Side-chain substitutions in a minibinder against a polyketide cyclase/dehydrase family protein

The target was an Actinomycetes protein of the polyketide cyclase/dehydrase and lipid transport family, possibly a single domain of it.

Target sequence: MTWDKTSARTLAADPAALWDVLADVENWPRWDPDVARVVLHGPVAPGSTGFLYPSGGFRGSVHAKIAKDFTFTSWRPGHEFTLCQPVPLGKMDLRLSVAAVPGGTELTQRIVLDTPLRAVMVRIIGADVVANFGRKCDALARLAAAKPS

Starting minibinder of 87 residues: NHYLDQVQGILDRQRRSFPEFERLFEQMQEVLAEFRELAAQGRLPGKEEIVEIEEGFEESLDEAESLAVARGILRFMLEFMRIVRDM

Co-folded model of the target and the binder:
Amino acid sequence: MTWDKTSARTLAADPAALWDVLADVENWPRWDPDVARVVLHGPVAPGSTGFLYPSGGFRGSVHAKIAKDFTFTSWRPGHEFTLCQPVPLGKMDLRLSVAAVPGGTELTQRIVLDTPLRAVMVRIIGADVVANFGRKCDALARLAAAKPS
Amino acid sequence: NHYLDQVQGILDRQRRSFPEFERLFEQMQEVLAEFRELAAQGRLPGKEEIVEIEEGFEESLDEAESLAVARGILRFMLEFMRIVRDM
Repeated sequence: MTWDKTSARTLAADPAALWDVLADVENWPRWDPDVARVVLHGPVAPGSTGFLYPSGGFRGSVHAKIAKDFTFTSWRPGHEFTLCQPVPLGKMDLRLSVAAVPGGTELTQRIVLDTPLRAVMVRIIGADVVANFGRKCDALARLAAAKPS
Repeated sequence: NHYLDQVQGILDRQRRSFPEFERLFEQMQEVLAEFRELAAQGRLPGKEEIVEIEEGFEESLDEAESLAVARGILRFMLEFMRIVRDM
């Protein structure tokens, strides 16, 4: 049994500019309030790995202690990535996708928690990821607008 | 901290009883170490935050399929959280 949530919003941003912000993985803290730091273990590619340091507080500290290296299980430049992180007795998948639409770019976020502990993982991780989607969109739109083209 | 020493003892017993879950117990050992550091700094979370996480474990236990080992692990995690709650 899984917990699976999708959020989507059209941003008034150029799709390529938005993708460039998303692809700048070590600078995710500039727009994602749930992320304090990312360490990449090499160039980003399908199958590449890294470690995500969550933002502080008690829940972030617990998340950091149980987290293991994430893997990019998909990385399609200009389109999407999926980040997979092992969690106790299962996994978390986070997908961010961009698509050109009338009026700008549709950003889609999907989070999946596949673990017997999903109710706990929702309280530690998942609820904030969903609740912060609007803030992420606002910050991403600002950063994408600031990108020289 | 007396409560965290009690939790350490429970963790050590579970680790001996279920060696096939060594990776999970390594993670829990790291969480316990974080609680010790937060306690030393006077920065433990409030009881309401601990109760919320405890409720997550209760919900997970209610939803668990009938795998005796998985249920045993969830009950241990719940006991862990209840001890932390009472700190």

The site included a helical stretch of the target from F58 to I66, a loop bearing L89, and the loop and helix from P116 to R123. It offered exposed hydrophobic side chains among basic ones, which the starting binder met with its second, third and fourth helices and nearby loops. All structures and outcomes described here came from computational prediction and evaluation of the interface, not from measurement. Each design carried one binder substitution and was compared with the parent, the best design up to that point.

1. E59F lowered computed binding. The glutamate, in helix 3, had rested against target A119 and formed a salt bridge with target R123. The variant could not be placed reliably, perhaps because a bulky ring fitted this spot poorly.

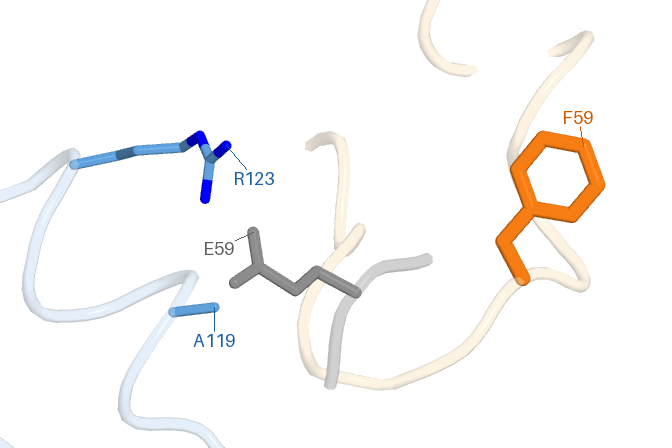
E59F laid onto the parent's pose near target A119 and R123, with the old side chain gray, the new one orange and target residues blue. In every panel, a dashed line is a polar contact in that particular model; the text follows the consensus of the predictions, so the two can differ.

2. With E52Y, also in helix 3, computed binding went up. The tyrosine gave up a salt bridge to target R59 but lay against both R59 and R123, keeping the backbone hydrogen bond to the latter. An aromatic ring plausibly suited the long arginine side chains. This design became the parent.

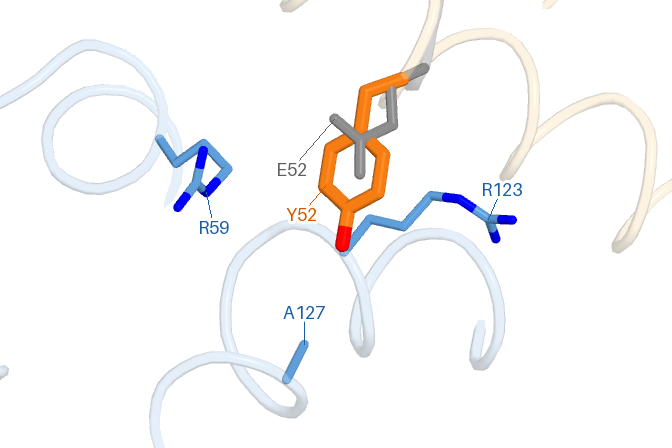
E52Y with target R59, R123 and A127.

3. E79R, in helix 4, raised computed binding and was carried forward. Neither residue made a consistent target contact, so the gain had no direct explanation. Elsewhere, binder E30 paired with target K68, and binder S60 regained a hydrogen bond to the target's P116 backbone.

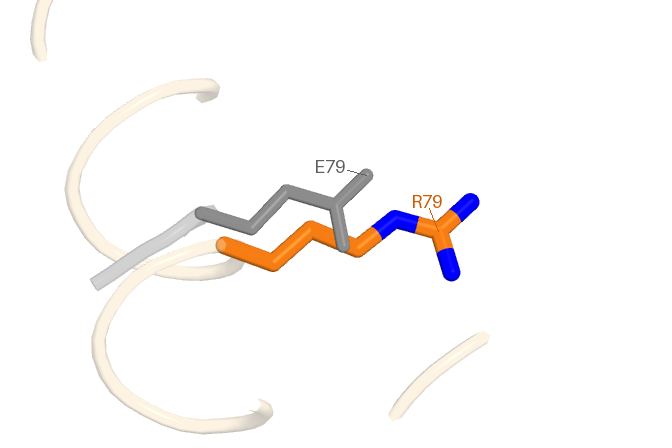
E79R, with no target residue near enough to draw.

4. V69E, in helix 4, sent computed binding sharply up. Unlike the valine, the glutamate reached target P116, and the pose shifted. Binder I73 engaged target L117 and binder F76 met target I66 and P88, while binder F21, L24 and Q27 lost contacts. The gain probably reflected this wider seating of helix 4, and the design became the parent.

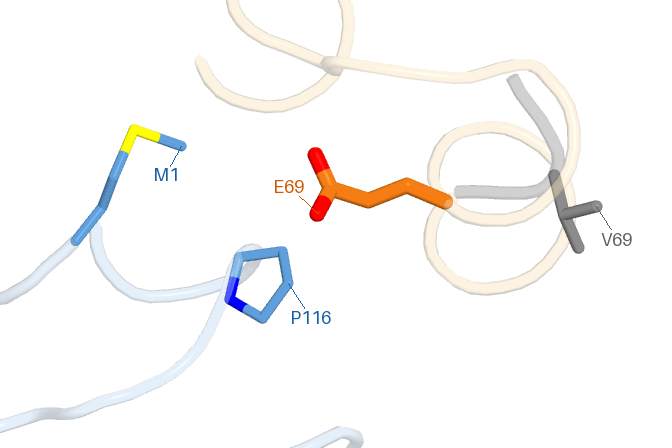
V69E with target M1 and P116.

5. Computed binding held steady with F76V. The helix 4 phenylalanine had touched target I66, P88, L117 and M121, whereas valine touched P88, L89 and L117. A smaller hydrophobic residue apparently sufficed, but the parent was retained.

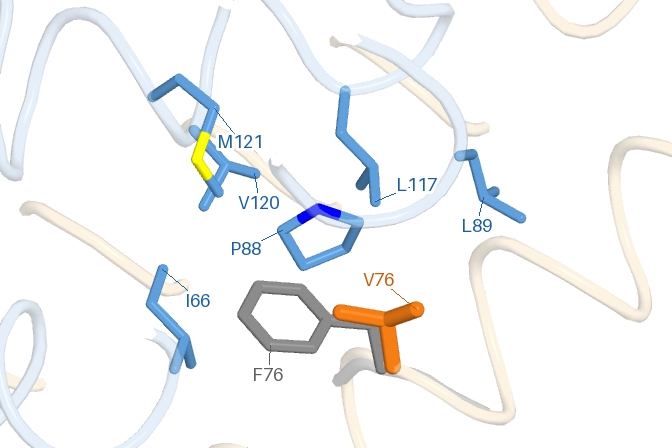
F76V among target I66, P88, L89, L117, V120 and M121.

6. E59V left computed binding essentially unchanged. Valine kept the contact with target A119 and lost the salt bridge to target R123. The charge thus seemed dispensable, pointing to size as the problem with phenylalanine, although that was tested in an earlier parent.

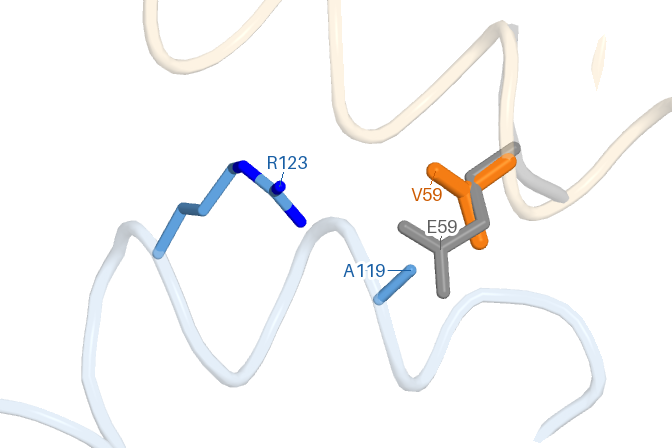
E59V with target A119 and R123.

7. Computed binding fell steeply with I73D. The isoleucine, in helix 4, had lain against target P116 and L117, and the variant had no dependable pose. Burying a carboxylate against these nonpolar residues was probably too costly.

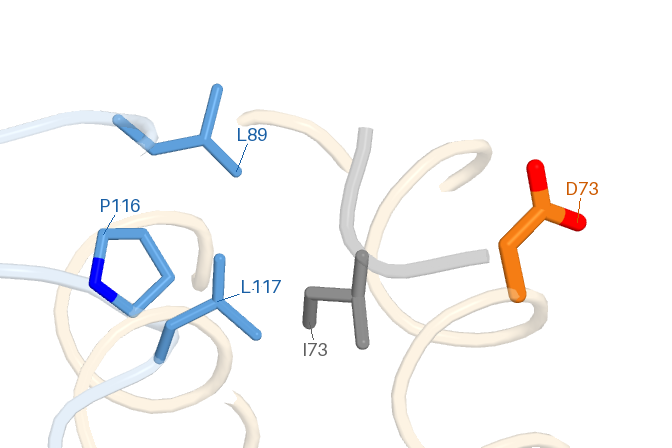
I73D laid onto the parent's pose near target L89, P116 and L117.

8. E55Y made no real difference to computed binding. Both side chains only grazed target R123, suggesting that this helix 3 position was too peripheral for a ring to help.

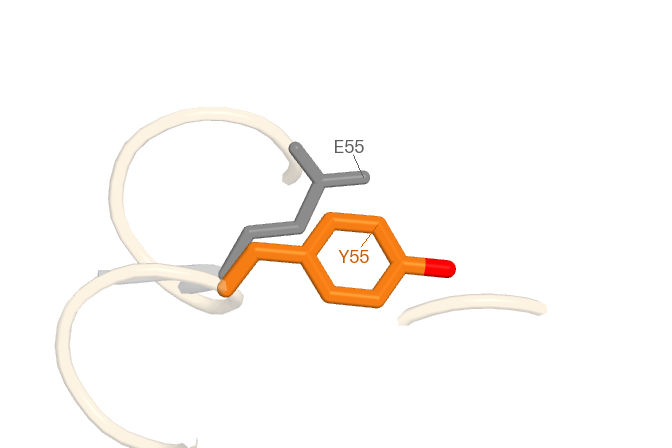
E55Y, with no target residue near enough to draw.

9. After R79Y, computed binding stayed level. In the shifted pose the arginine formed a hydrogen bond to the backbone of target K65, and tyrosine did the same. A positive charge therefore appeared unnecessary here.

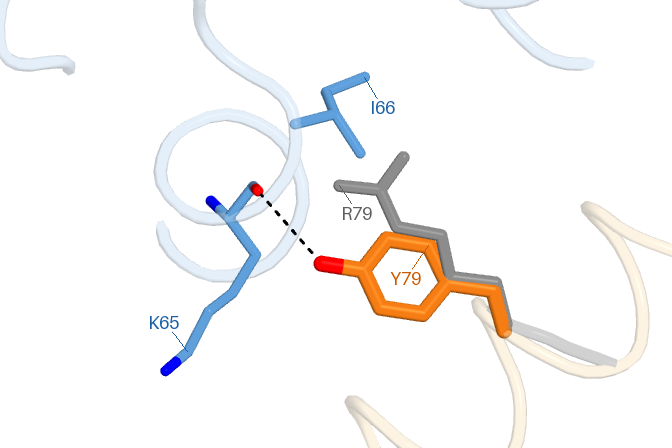
R79Y with target K65 and I66.

10. F57M, in helix 3, brought computed binding far down. Phenylalanine had covered target L117 and V120, but methionine reached only V120. The pose moved, separating binder E69 and S60 from target P116 and bringing binder F21 back to target L89. The rigid ring seemed to provide an anchor that a flexible hydrophobic chain could not.

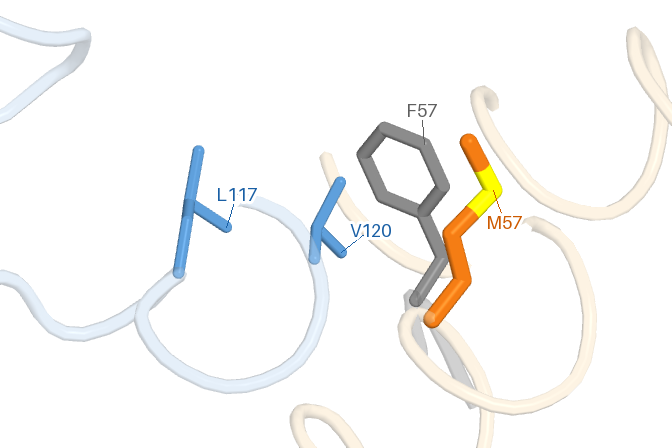
F57M with target L117 and V120.

11. F80Y, in helix 4, produced no appreciable change in computed binding. Phenylalanine had contacted target F58 and V62, and tyrosine kept only V62. The added hydroxyl was apparently tolerated as long as the ring remained.

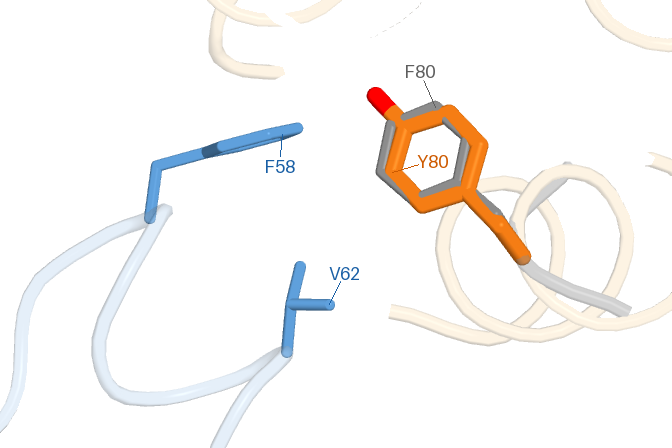
F80Y with target F58 and V62.

12. Computed binding was similarly unmoved by E49L, in helix 3. Leucine preserved the contact with target F58 but not the salt bridge to target R59, which suggested that this ion pair added little.

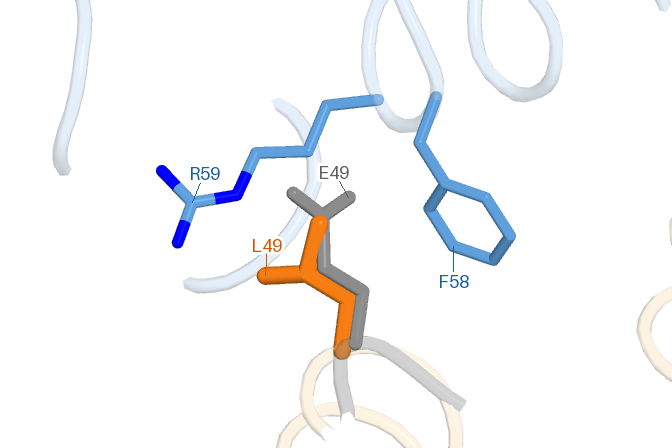
E49L with target F58 and R59.

13. With F80V, computed binding dropped markedly. Valine reached neither target F58 nor V62. Binder F76 also lost target M121, and binder R79 lost its hydrogen bond to target K65. Given the result with tyrosine, this position probably needed a large side chain to span the gap.

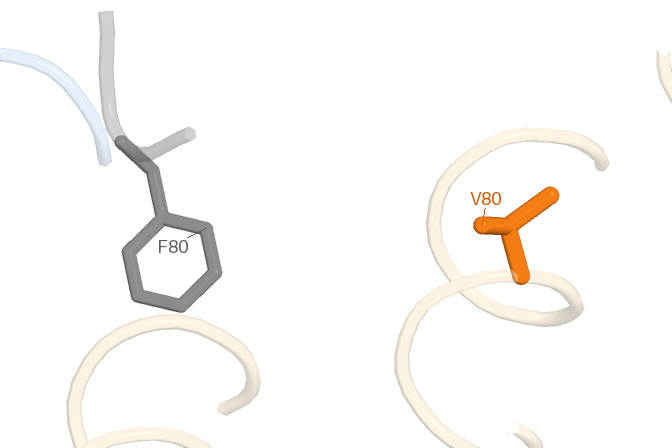
F80V, with the parent binder laid onto the new pose and no target residue near enough to draw.

14. P45T was neutral for computed binding. Proline and threonine alike only brushed target F58 from the loop before helix 3, leaving little to gain or lose.

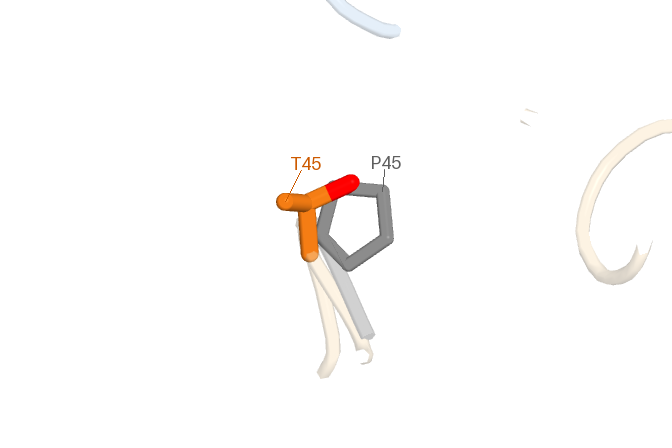
P45T, with no target residue near enough to draw.

15. S60D kept computed binding about where it was. The helix 3 serine had formed a hydrogen bond to the backbone of target P116. Aspartate instead bonded to the backbone of target R118, A119 and V120 and touched L117 and A119. Carboxylates generally suit the start of a helix, but the cost of shedding water may have offset these bonds.

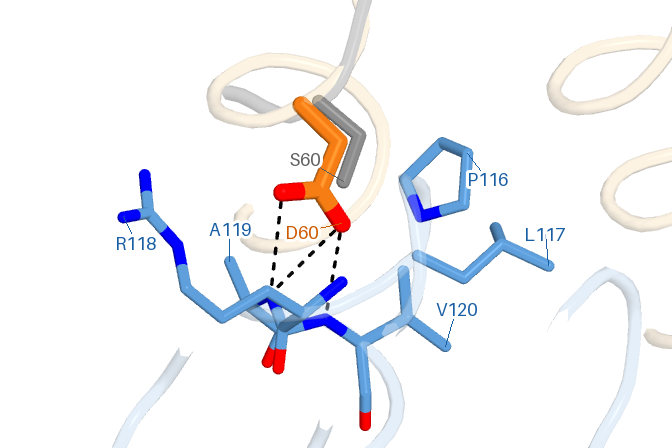
S60D beside target P116, L117, R118, A119 and V120.

16. E55I moved computed binding neither up nor down. Isoleucine made fuller contact with target R123 than glutamate had, while binder E59 lost touch with target A119. The position again appeared permissive.

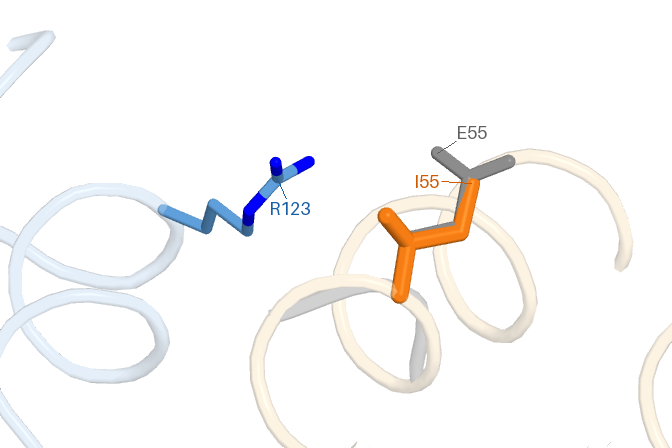
E55I with target R123.

17. Computed binding remained comparable with M87A. The terminal methionine had rested on target F58, S61 and V62, and alanine kept none of these contacts. A residue at a mobile chain end may have contributed less than its contacts implied.

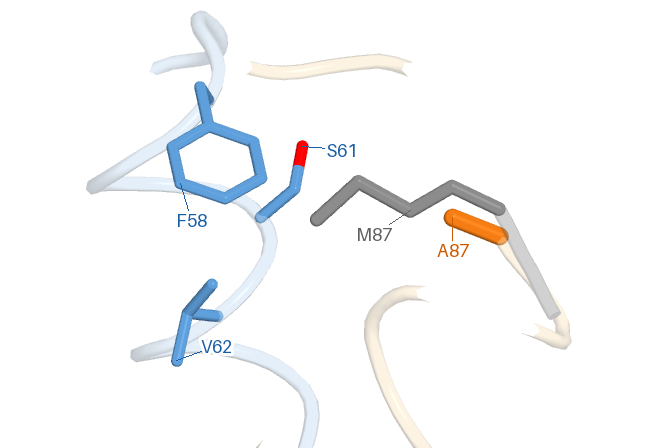
M87A with target F58, S61 and V62.

18. S60A had no clear effect on computed binding. Alanine lost the hydrogen bond and only skimmed target P116 and A119. Together with S60D, this suggested that hydrogen bonding here was not decisive.

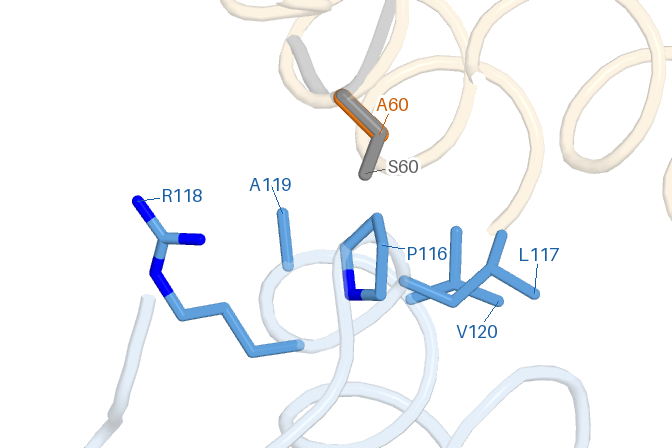
S60A beside target P116, L117, R118, A119 and V120.

19. E69A caused a large fall in computed binding. Alanine did not reach target P116, and the pose shifted. Binder I73 and F76 lost target L117 and I66, respectively, while the starting contacts of binder F21 and Q27 returned. Since valine had also fallen short, glutamate's length or polarity probably favored the parent's pose.

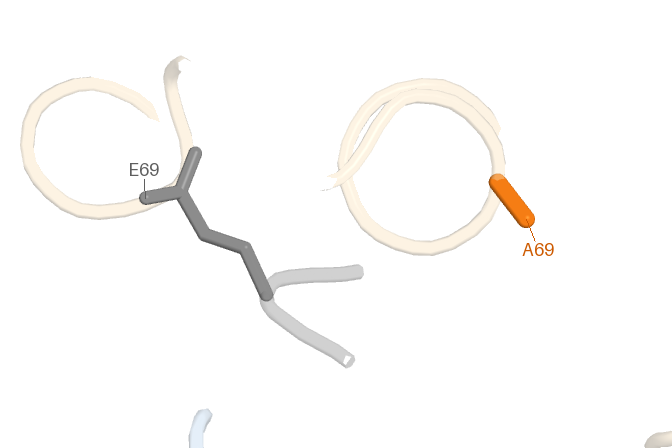
E69A, with the parent binder laid onto the new pose and no target residue near enough to draw.

The best design overall was design 4, which combined E52Y, E79R and V69E. Its computed binding was far above that of the starting binder, and its interface was predicted with confidence.

Final sequence: NHYLDQVQGILDRQRRSFPEFERLFEQMQEVLAEFRELAAQGRLPGKEEIVYIEEGFEESLDEAESLAEARGILRFMLRFMRIVRDM

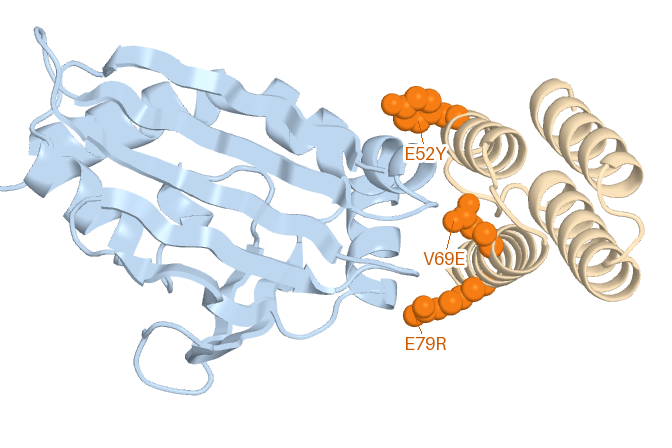
The final complex, with the target pale blue, the binder pale orange and the side chains that differ from the start shown as orange spheres.

The predictions favored a binder whose third and fourth helices covered two hydrophobic patches on the target. At target P116, L117 and V120, they called for an aromatic ring at binder position 57 and a nonpolar residue at 73, with glutamate at 69 reaching P116. At target F58 and V62, they called for a large ring at binder position 80, either phenylalanine or tyrosine. Tyrosine was preferred to glutamate at 52, beside target R123, and arginine or tyrosine served equally at 79, beside target K65.

The salt bridges from binder positions 49 and 59 seemed individually dispensable, and positions 45, 55, 60, 76 and 87 tolerated the substitutions tried. The choices to avoid, by these predictions, were aspartate at 73, methionine at 57, valine at 80, a short nonpolar side chain at 69 and a bulky ring at 59.